Mutating a nanobody against a DUF4440 protein

The target is a DUF4440 domain-containing protein from Hyphomicrobiales, possibly just one domain of it.

Target sequence: MKGRALATLLMGSWALTGSPAIADTTAEKAIRDALTRWTADFNARDASRICDLFAPDLRYDFRGQPERDFNAMCSGLKQALADRSKTLSYAFDIKEIIVSGDMAIVRLVWTSKLSRSDSGQVIETKEPGLDVFRRQPDGMWRISRYMAYEAP

Starting nanobody: DVQLVESGGGLVQPGGSLRLSCAASGRPLSYFINGWFRQAPGKEREFVVAIFKNGDAYDAVSLEGRFTISRDNAKNTVYLQINSLRPEDTAVYYCASRYGAKFFLSFGANNFAYWGQGTLVTVSS

Modelled complex:
């Protein structure tokens, strides 16, 4: 019976501390700020902090590609910013943020714009997706899991 | 789960033109970003041109607009029109397909999931 009482108290403590609007608002703001800062940095072609949105334990999946990790993401982003033959820019539209303790789920749509350096042509794509954020030991929220697809 | 087969390669004269075909089976090409790559002897595979799901095309700036991609959805086929051919265009040409992804809008070969076996284009010197 002692183990049941301890488990009940622990579950009760989590229920008592769960989801006050103020705590969820603080985490939601931090996540929105992280996405906004990353997007501004990318669109300004500032590579100095471009990998900081992602956790060191990042794993992500995309249809038709093998599972990839932090190193693949960071390397790919730096390559994209170094390519002077084209300009990529991003915007996002958050559909919802669901916060549970040190984890949050973000459902969003990313819009990318690709333009050629020698023309005014712009190619726009939309990518609905889902990001799992985790609060890190330094207090920052970073993406630890990610899945997305290109809208029709 | 899409199979790609290139055809139309061969020997051509400088200044000539050539049309390559990439026939697909298994899935409609309209589900993909479709592209052409090439690999010259002793060089790395390089991006040539891609066509997006909506029909918009994007080509490598270094190719000076000589390479045009098109897609025929009814035939499930992608084409590469090569104009004003030069000896440096000699390469094996590959058709490739990928799904779209936000963080992989670069046209590196490692971002393409499906590949044909290639067709050789030789431009006489």
């Amino acid at each position: 019976m002692k183990g049941r009482a301890l488990a009940t108290l622990l579950m009760g403590s989590w229920a008592l501390t769960g989801s006050p609007a103020i705590a969820d608002t603080t985490a939601e703001k931090a996540i929105r700020d992280a996405l906004t800062r990353w997007t501004a940095d990318f669109n300004a072609r500032d590579a100095s902090r471009i990998c900081d949105l992602f956790a060191p334990d990042l794993r992500y999946d995309f249809r038709g590609q093998p599972e990839r990790d932090f190193n693949a993401m960071c390397s790919g982003l730096k390559q994209a910013l170094a390519d002077r033959s084209k300009t990529l820019s991003y915007a996002f539209d958050i559909k919802e943020i669901i916060v549970s303790g040190d984890m949050a789920i973000v459902r969003l749509v990313w819009t990318s714009k690709l333009s050629r350096s020698d023309s005014g042509q712009v190619i726009e794509t939309k990518e609905p997706g889902l990001d799992v954020f985790r609060r890190q030991p330094d207090g920052m929220w970073r993406i630890s899991r990610y899945m997305a697809y290109e809208a029709p | 789960d899409v199979q790609l087969v290139e055809s139309g390669g061969g020997l051509v004269q400088p200044g000539g033109s050539l049309r390559l075909s990439c026939a697909a089976s298994g899935r409609p090409l309209s589900y993909f970003i479709n592209g052409w790559f090439r690999q010259a002897p002793g060089k790395e595979r390089e991006f040539v041109v891609a066509i997006f799901k909506n029909g918009d095309a994007y080509d490598a700036v270094s190719l000076e607009g000589r390479f045009t991609i098109s897609r025929d959805n009814a035939k499930n086929t992608v084409y590469l029109q090569i104009n004003s051919l030069r000896p440096e265009d000699t390469a094996v040409y590959y058709c490739a397909s990928r799904y779209g992804a936000k963080f992989f809008l670069s046209f590196g070969a490692n971002n393409f999931a499906y590949w044909g076996q290639g067709t050789l284009v030789t431009v006489s010197s």

The target's site combines aromatic and aliphatic residues, including W38, F62, M73, L88, Y90, W110 and L114, with charged ones such as R68, K86, R116, E127 and E150. The nanobody meets it mainly through CDR2 and CDR3. Numbering runs sequentially along each chain and follows no antibody scheme. Every structure and binding effect described here is computed, not measured.

What does the first trial, K102->A + F104->I in CDR3, do to the starting design? The pair is predicted to boost binding greatly, and this design becomes the current lead. Binder K102 rests against target W110 and makes a backbone hydrogen bond to target E127. Alanine gives up W110 but touches E127, and its backbone bonds to both E127 and target Y90. Binder F104 has no steady partner, whereas isoleucine lies against target F62, Q65 and R68. Smaller side chains may let the loop seat better, though neither mutation can be credited alone.

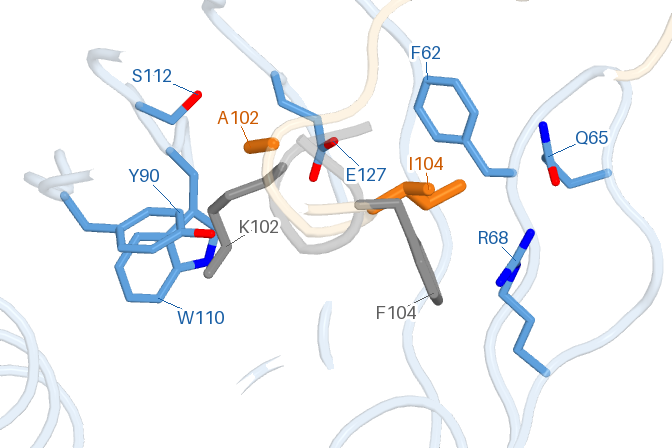
K102->A + F104->I, with old side chains gray, new ones orange, and target residues including F62, Q65, R68, Y90 and E127 blue. Dashes in these pictures mark polar contacts in a single prediction; the description keeps to bonds found in a majority of the models.

How does Y58->E in CDR2 fare? Predicted binding is about the same, so the current lead stays. The tyrosine lies across target K86, L114 and R116. Glutamate loses L114 but still touches R116 and forms a salt bridge with K86, so charge pairing plausibly offsets the lost packing.

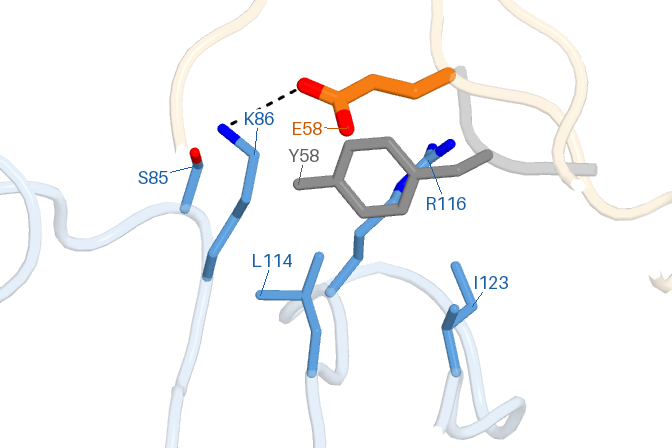
Y58->E beside target K86, L114, R116 and I123.

What happens with F103->Y in CDR3? It underperforms in silico and is dropped. The phenylalanine sits among target W38, M73, Y90, W110 and Y146. Tyrosine loses Y90 and W110, and neighboring binder I104 leaves target F62. This largely hydrophobic pocket probably accommodates the added hydroxyl poorly.

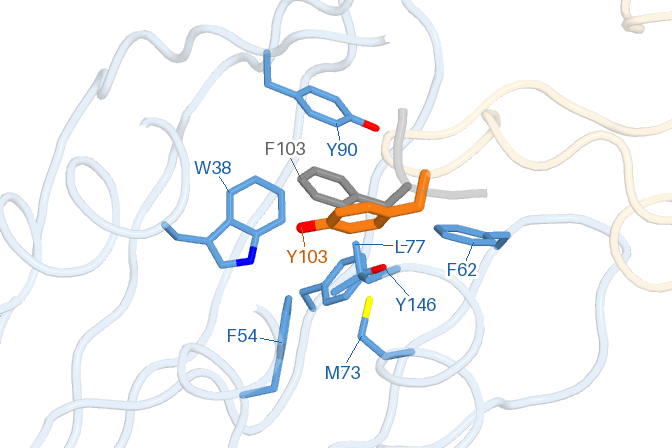
F103->Y among target W38, M73, Y90 and Y146.

What is the effect of K53->R in CDR2? The mutation is predicted to stabilize the complex and joins the current lead. Like lysine, arginine touches target E150, forms a salt bridge with it and hydrogen-bonds to the backbone of target A151. It also reaches target P152, which suggests that its broader guanidinium group adds useful surface while preserving the charge.

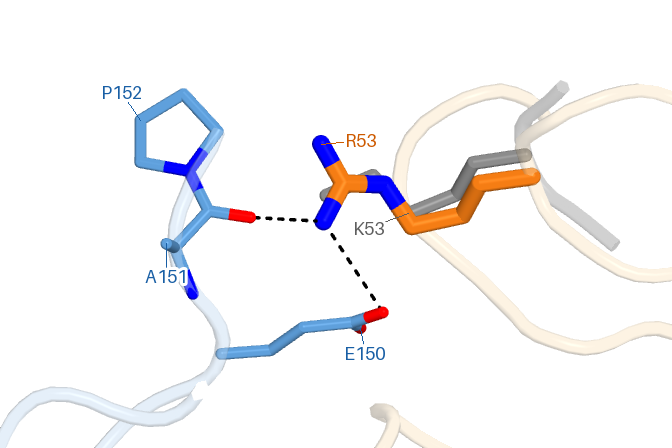
K53->R with target E150, A151 and P152.

Where does A57->T in CDR2 leave the design? It is expected neither to help nor to hurt, and alanine stays. Both side chains only graze target Q121 and I123, so threonine's extra methyl and hydroxyl apparently have little to engage.

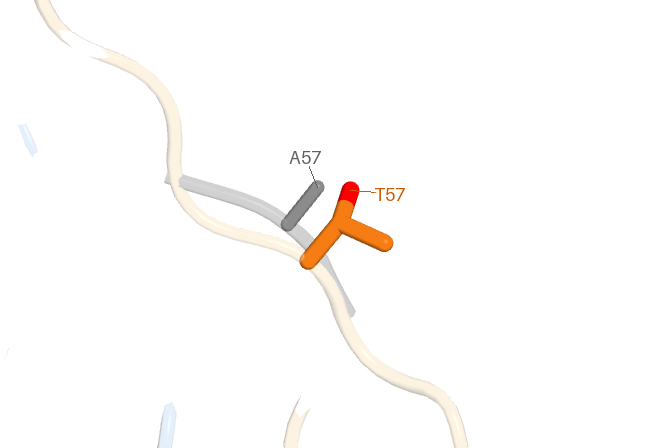
A57->T, with no target residue near enough to be drawn.

What comes of A113->P in CDR3? This variant outperforms the current lead in silico and replaces it. Alanine merely brushes target G64, whereas proline settles against it, and binder L105 gains contact with target Y90. Glycine leaves its backbone exposed for a ring to lie on, and proline may also steady the binder's loop.

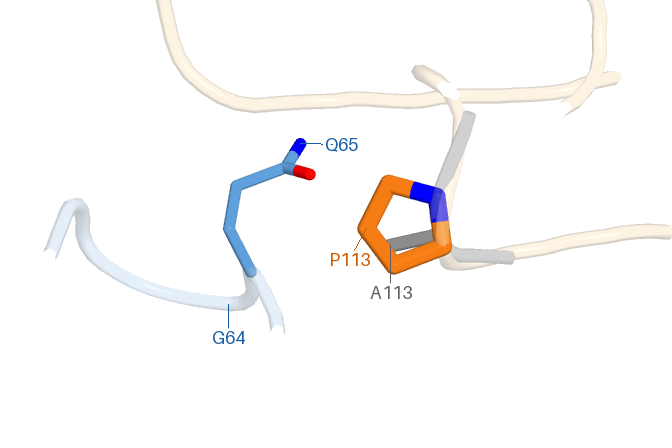
A113->P next to target G64 and Q65.

How does the complex respond to G100->M in CDR3? Methionine is predicted to diminish binding and is not kept. The glycine's backbone hydrogen bond to target E150 gives way to packing against target T125 and E150, while binder Y58 loses target I123. The new nonpolar contact apparently does not repay the disturbance.

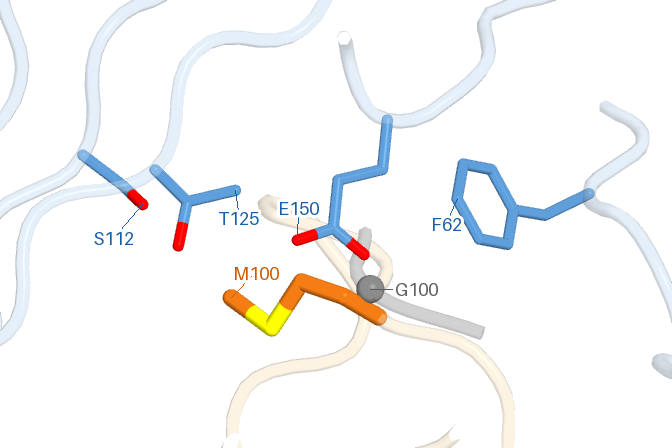
G100->M near target F62, S112, T125 and E150.

And G100->E, at the same position? Glutamate is expected to help, and it enters the current lead. It too loses the backbone bond, and it only skims target T125 and E150. Elsewhere, binder Y99 gains contact with E150 and the backbone of binder F103 bonds to target E127, but binder R53 loses its salt bridge to E150 and its packing against E150 and target P152. The loop may settle more favorably, yet the contacts do not clearly explain a gain from placing one acid near another.

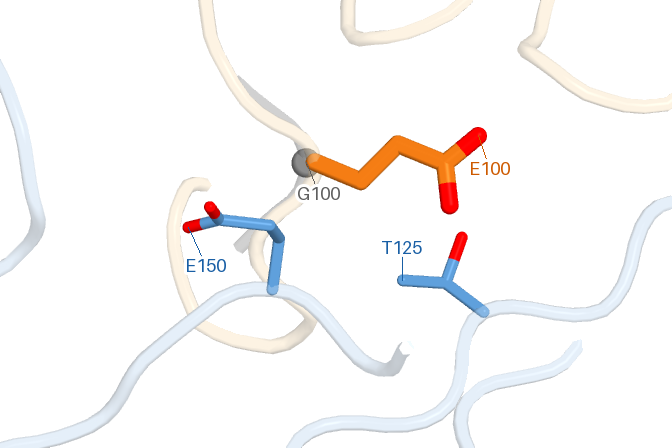
G100->E with target T125 and E150.

What follows from Y114->N in CDR3? The variant performs about as well as the current lead in silico and is not adopted. The tyrosine hardly reaches target G64, and asparagine has no lasting contact. Binder P113 loses its packing on G64 while binder R53 regains its own on target E150, changes that may roughly cancel.

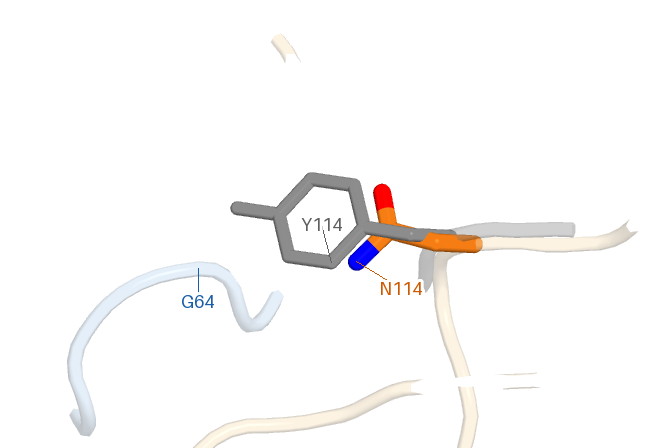
Y114->N near target G64.

What does F103->Y do now that the current lead has changed? It is predicted to destabilize the complex severely, so phenylalanine stays. The backbone bond to target E127 survives, but the ring exchanges target W38, M73, Y90 and W110 for target Y60 and F62. Binder I104 also loses target F62 and R68. The more polar ring seems to leave the pocket and disturb its neighbor.

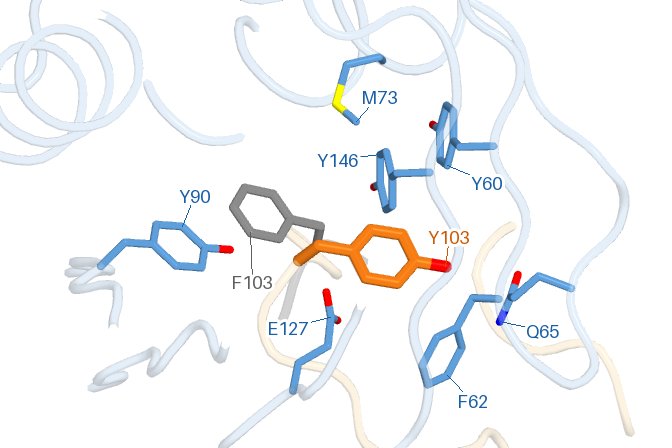
F103->Y with target Y60, F62, M73, Y90 and E127.

How does F52->H + I104->V, spanning CDR2 and CDR3, compare? It underperforms by a wide margin in silico, and neither mutation is kept. Histidine retains phenylalanine's contact with target I123 and adds hydrogen bonds to target T125 and the backbone of target E124. Valine, a carbon shorter than isoleucine, holds target F62 and Q65 but loses R68. Lost packing or the cost of burying a polar ring could outweigh the new bonds, but this trial cannot separate the two.

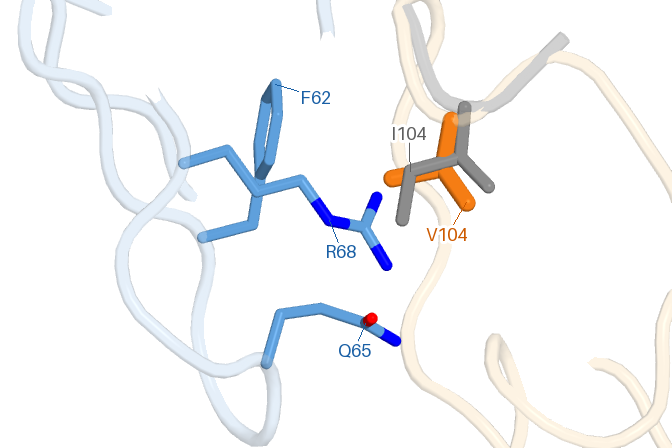
I104->V against target F62, Q65 and R68.

What about Y58->D + L105->R, also in CDR2 and CDR3? The combination is expected to hurt badly and is discarded. Aspartate replaces the tyrosine's packing on target K86, L114, R116 and I123 with salt bridges to K86 and R116. Binder L105 nestles among target L77, A80, L88 and Y90, whereas arginine keeps only L88 and hydrogen-bonds to target T125. The nanobody also shifts on the target. Charges probably suit these nonpolar contacts poorly, though each mutation's share is unclear.

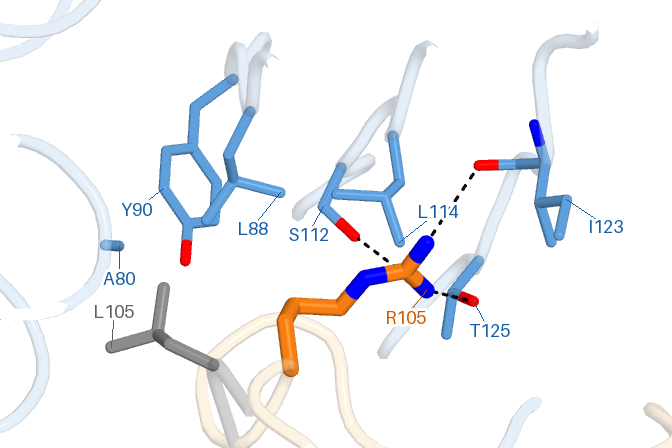
L105->R among target A80, L88, Y90 and T125.

What does Y58->D do alone? It is predicted to diminish binding sharply, and the current lead stands. The same salt bridges replace the ring's packing, while binder V61 loses target R116 and binder F107 loses target L114. Aspartate thus suffices for a large loss, leaving the cost of L105->R unknown. Glutamate, tolerated here in an earlier lead, is longer and still lies against R116, so reach and packing may matter more than charge.

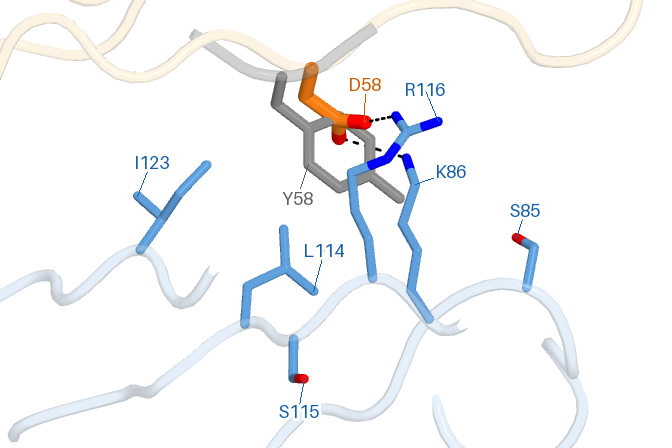
Y58->D beside target K86, L114, R116 and I123.

How does I104->N in CDR3 turn out? Asparagine is predicted to destabilize the complex greatly and is rejected. Where isoleucine touches target F62, Q65 and R68, it finds no steady partner, and binder L105 comes away from target L77, A80 and Y90. The branched hydrocarbon probably anchors this stretch of loop in a way a polar amide cannot.

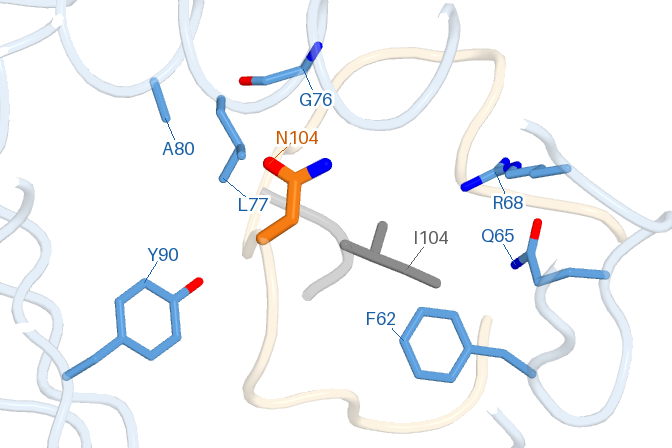
I104->N with target F62, Q65, R68, L77, A80 and Y90.

What results from Y114->V in CDR3? Predicted binding is essentially unchanged, and tyrosine stays. Its glancing contact with target G64 disappears with valine. Together with the asparagine trial, this suggests that the position contributes little to the interface.

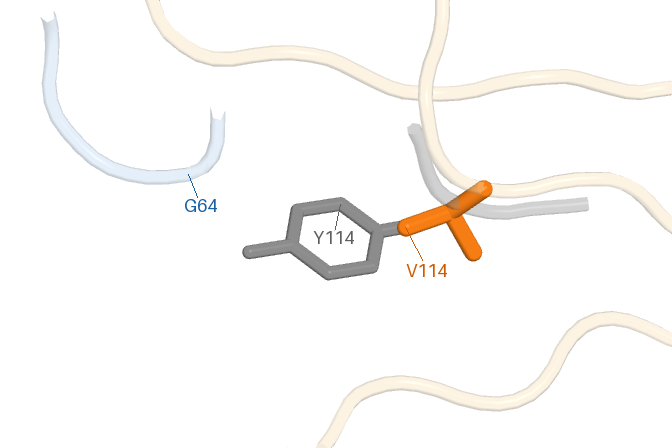
Y114->V near target G64.

The best design overall carries K53->R + G100->E + K102->A + F104->I + A113->P. It far outperforms the starting nanobody in silico, and its interface is modelled with confidence.

Final sequence: DVQLVESGGGLVQPGGSLRLSCAASGRPLSYFINGWFRQAPGKEREFVVAIFRNGDAYDAVSLEGRFTISRDNAKNTVYLQINSLRPEDTAVYYCASRYEAAFILSFGANNFPYWGQGTLVTVSS

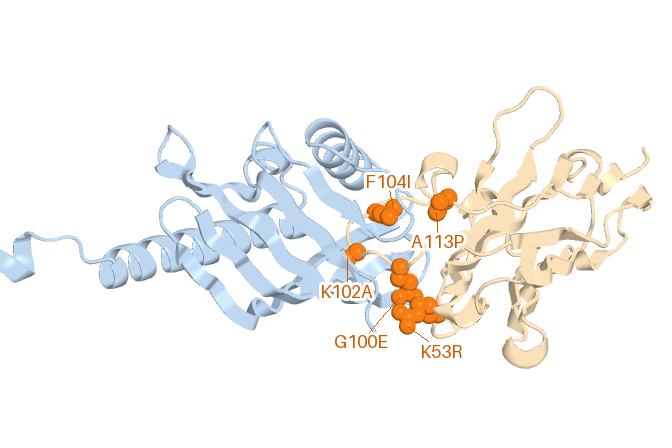
The whole final complex, with the target pale blue, the binder pale orange and side chains that differ from the start as orange spheres.

For this target, the predictions favor a hydrophobic stretch of CDR3. Binder F103 fills the pocket of target W38, M73, Y90 and W110, binder I104 covers target F62, Q65 and R68, and binder L105 lies by target L77 and L88. Alanine at binder position 102, tested only alongside I104, accompanies backbone bonds to target Y90 and E127. In CDR2, the models favor a side chain at 58 long enough to pack against target R116. They also prefer arginine at binder position 53, proline at 113 and, for unclear reasons, glutamate at 100, while 57 and 114 tolerate the substitutions tried. They disfavor tyrosine at binder position 103, asparagine at 104, aspartate at 58 and methionine at 100, and they suggest that new hydrogen bonds or salt bridges do not reliably repay lost packing.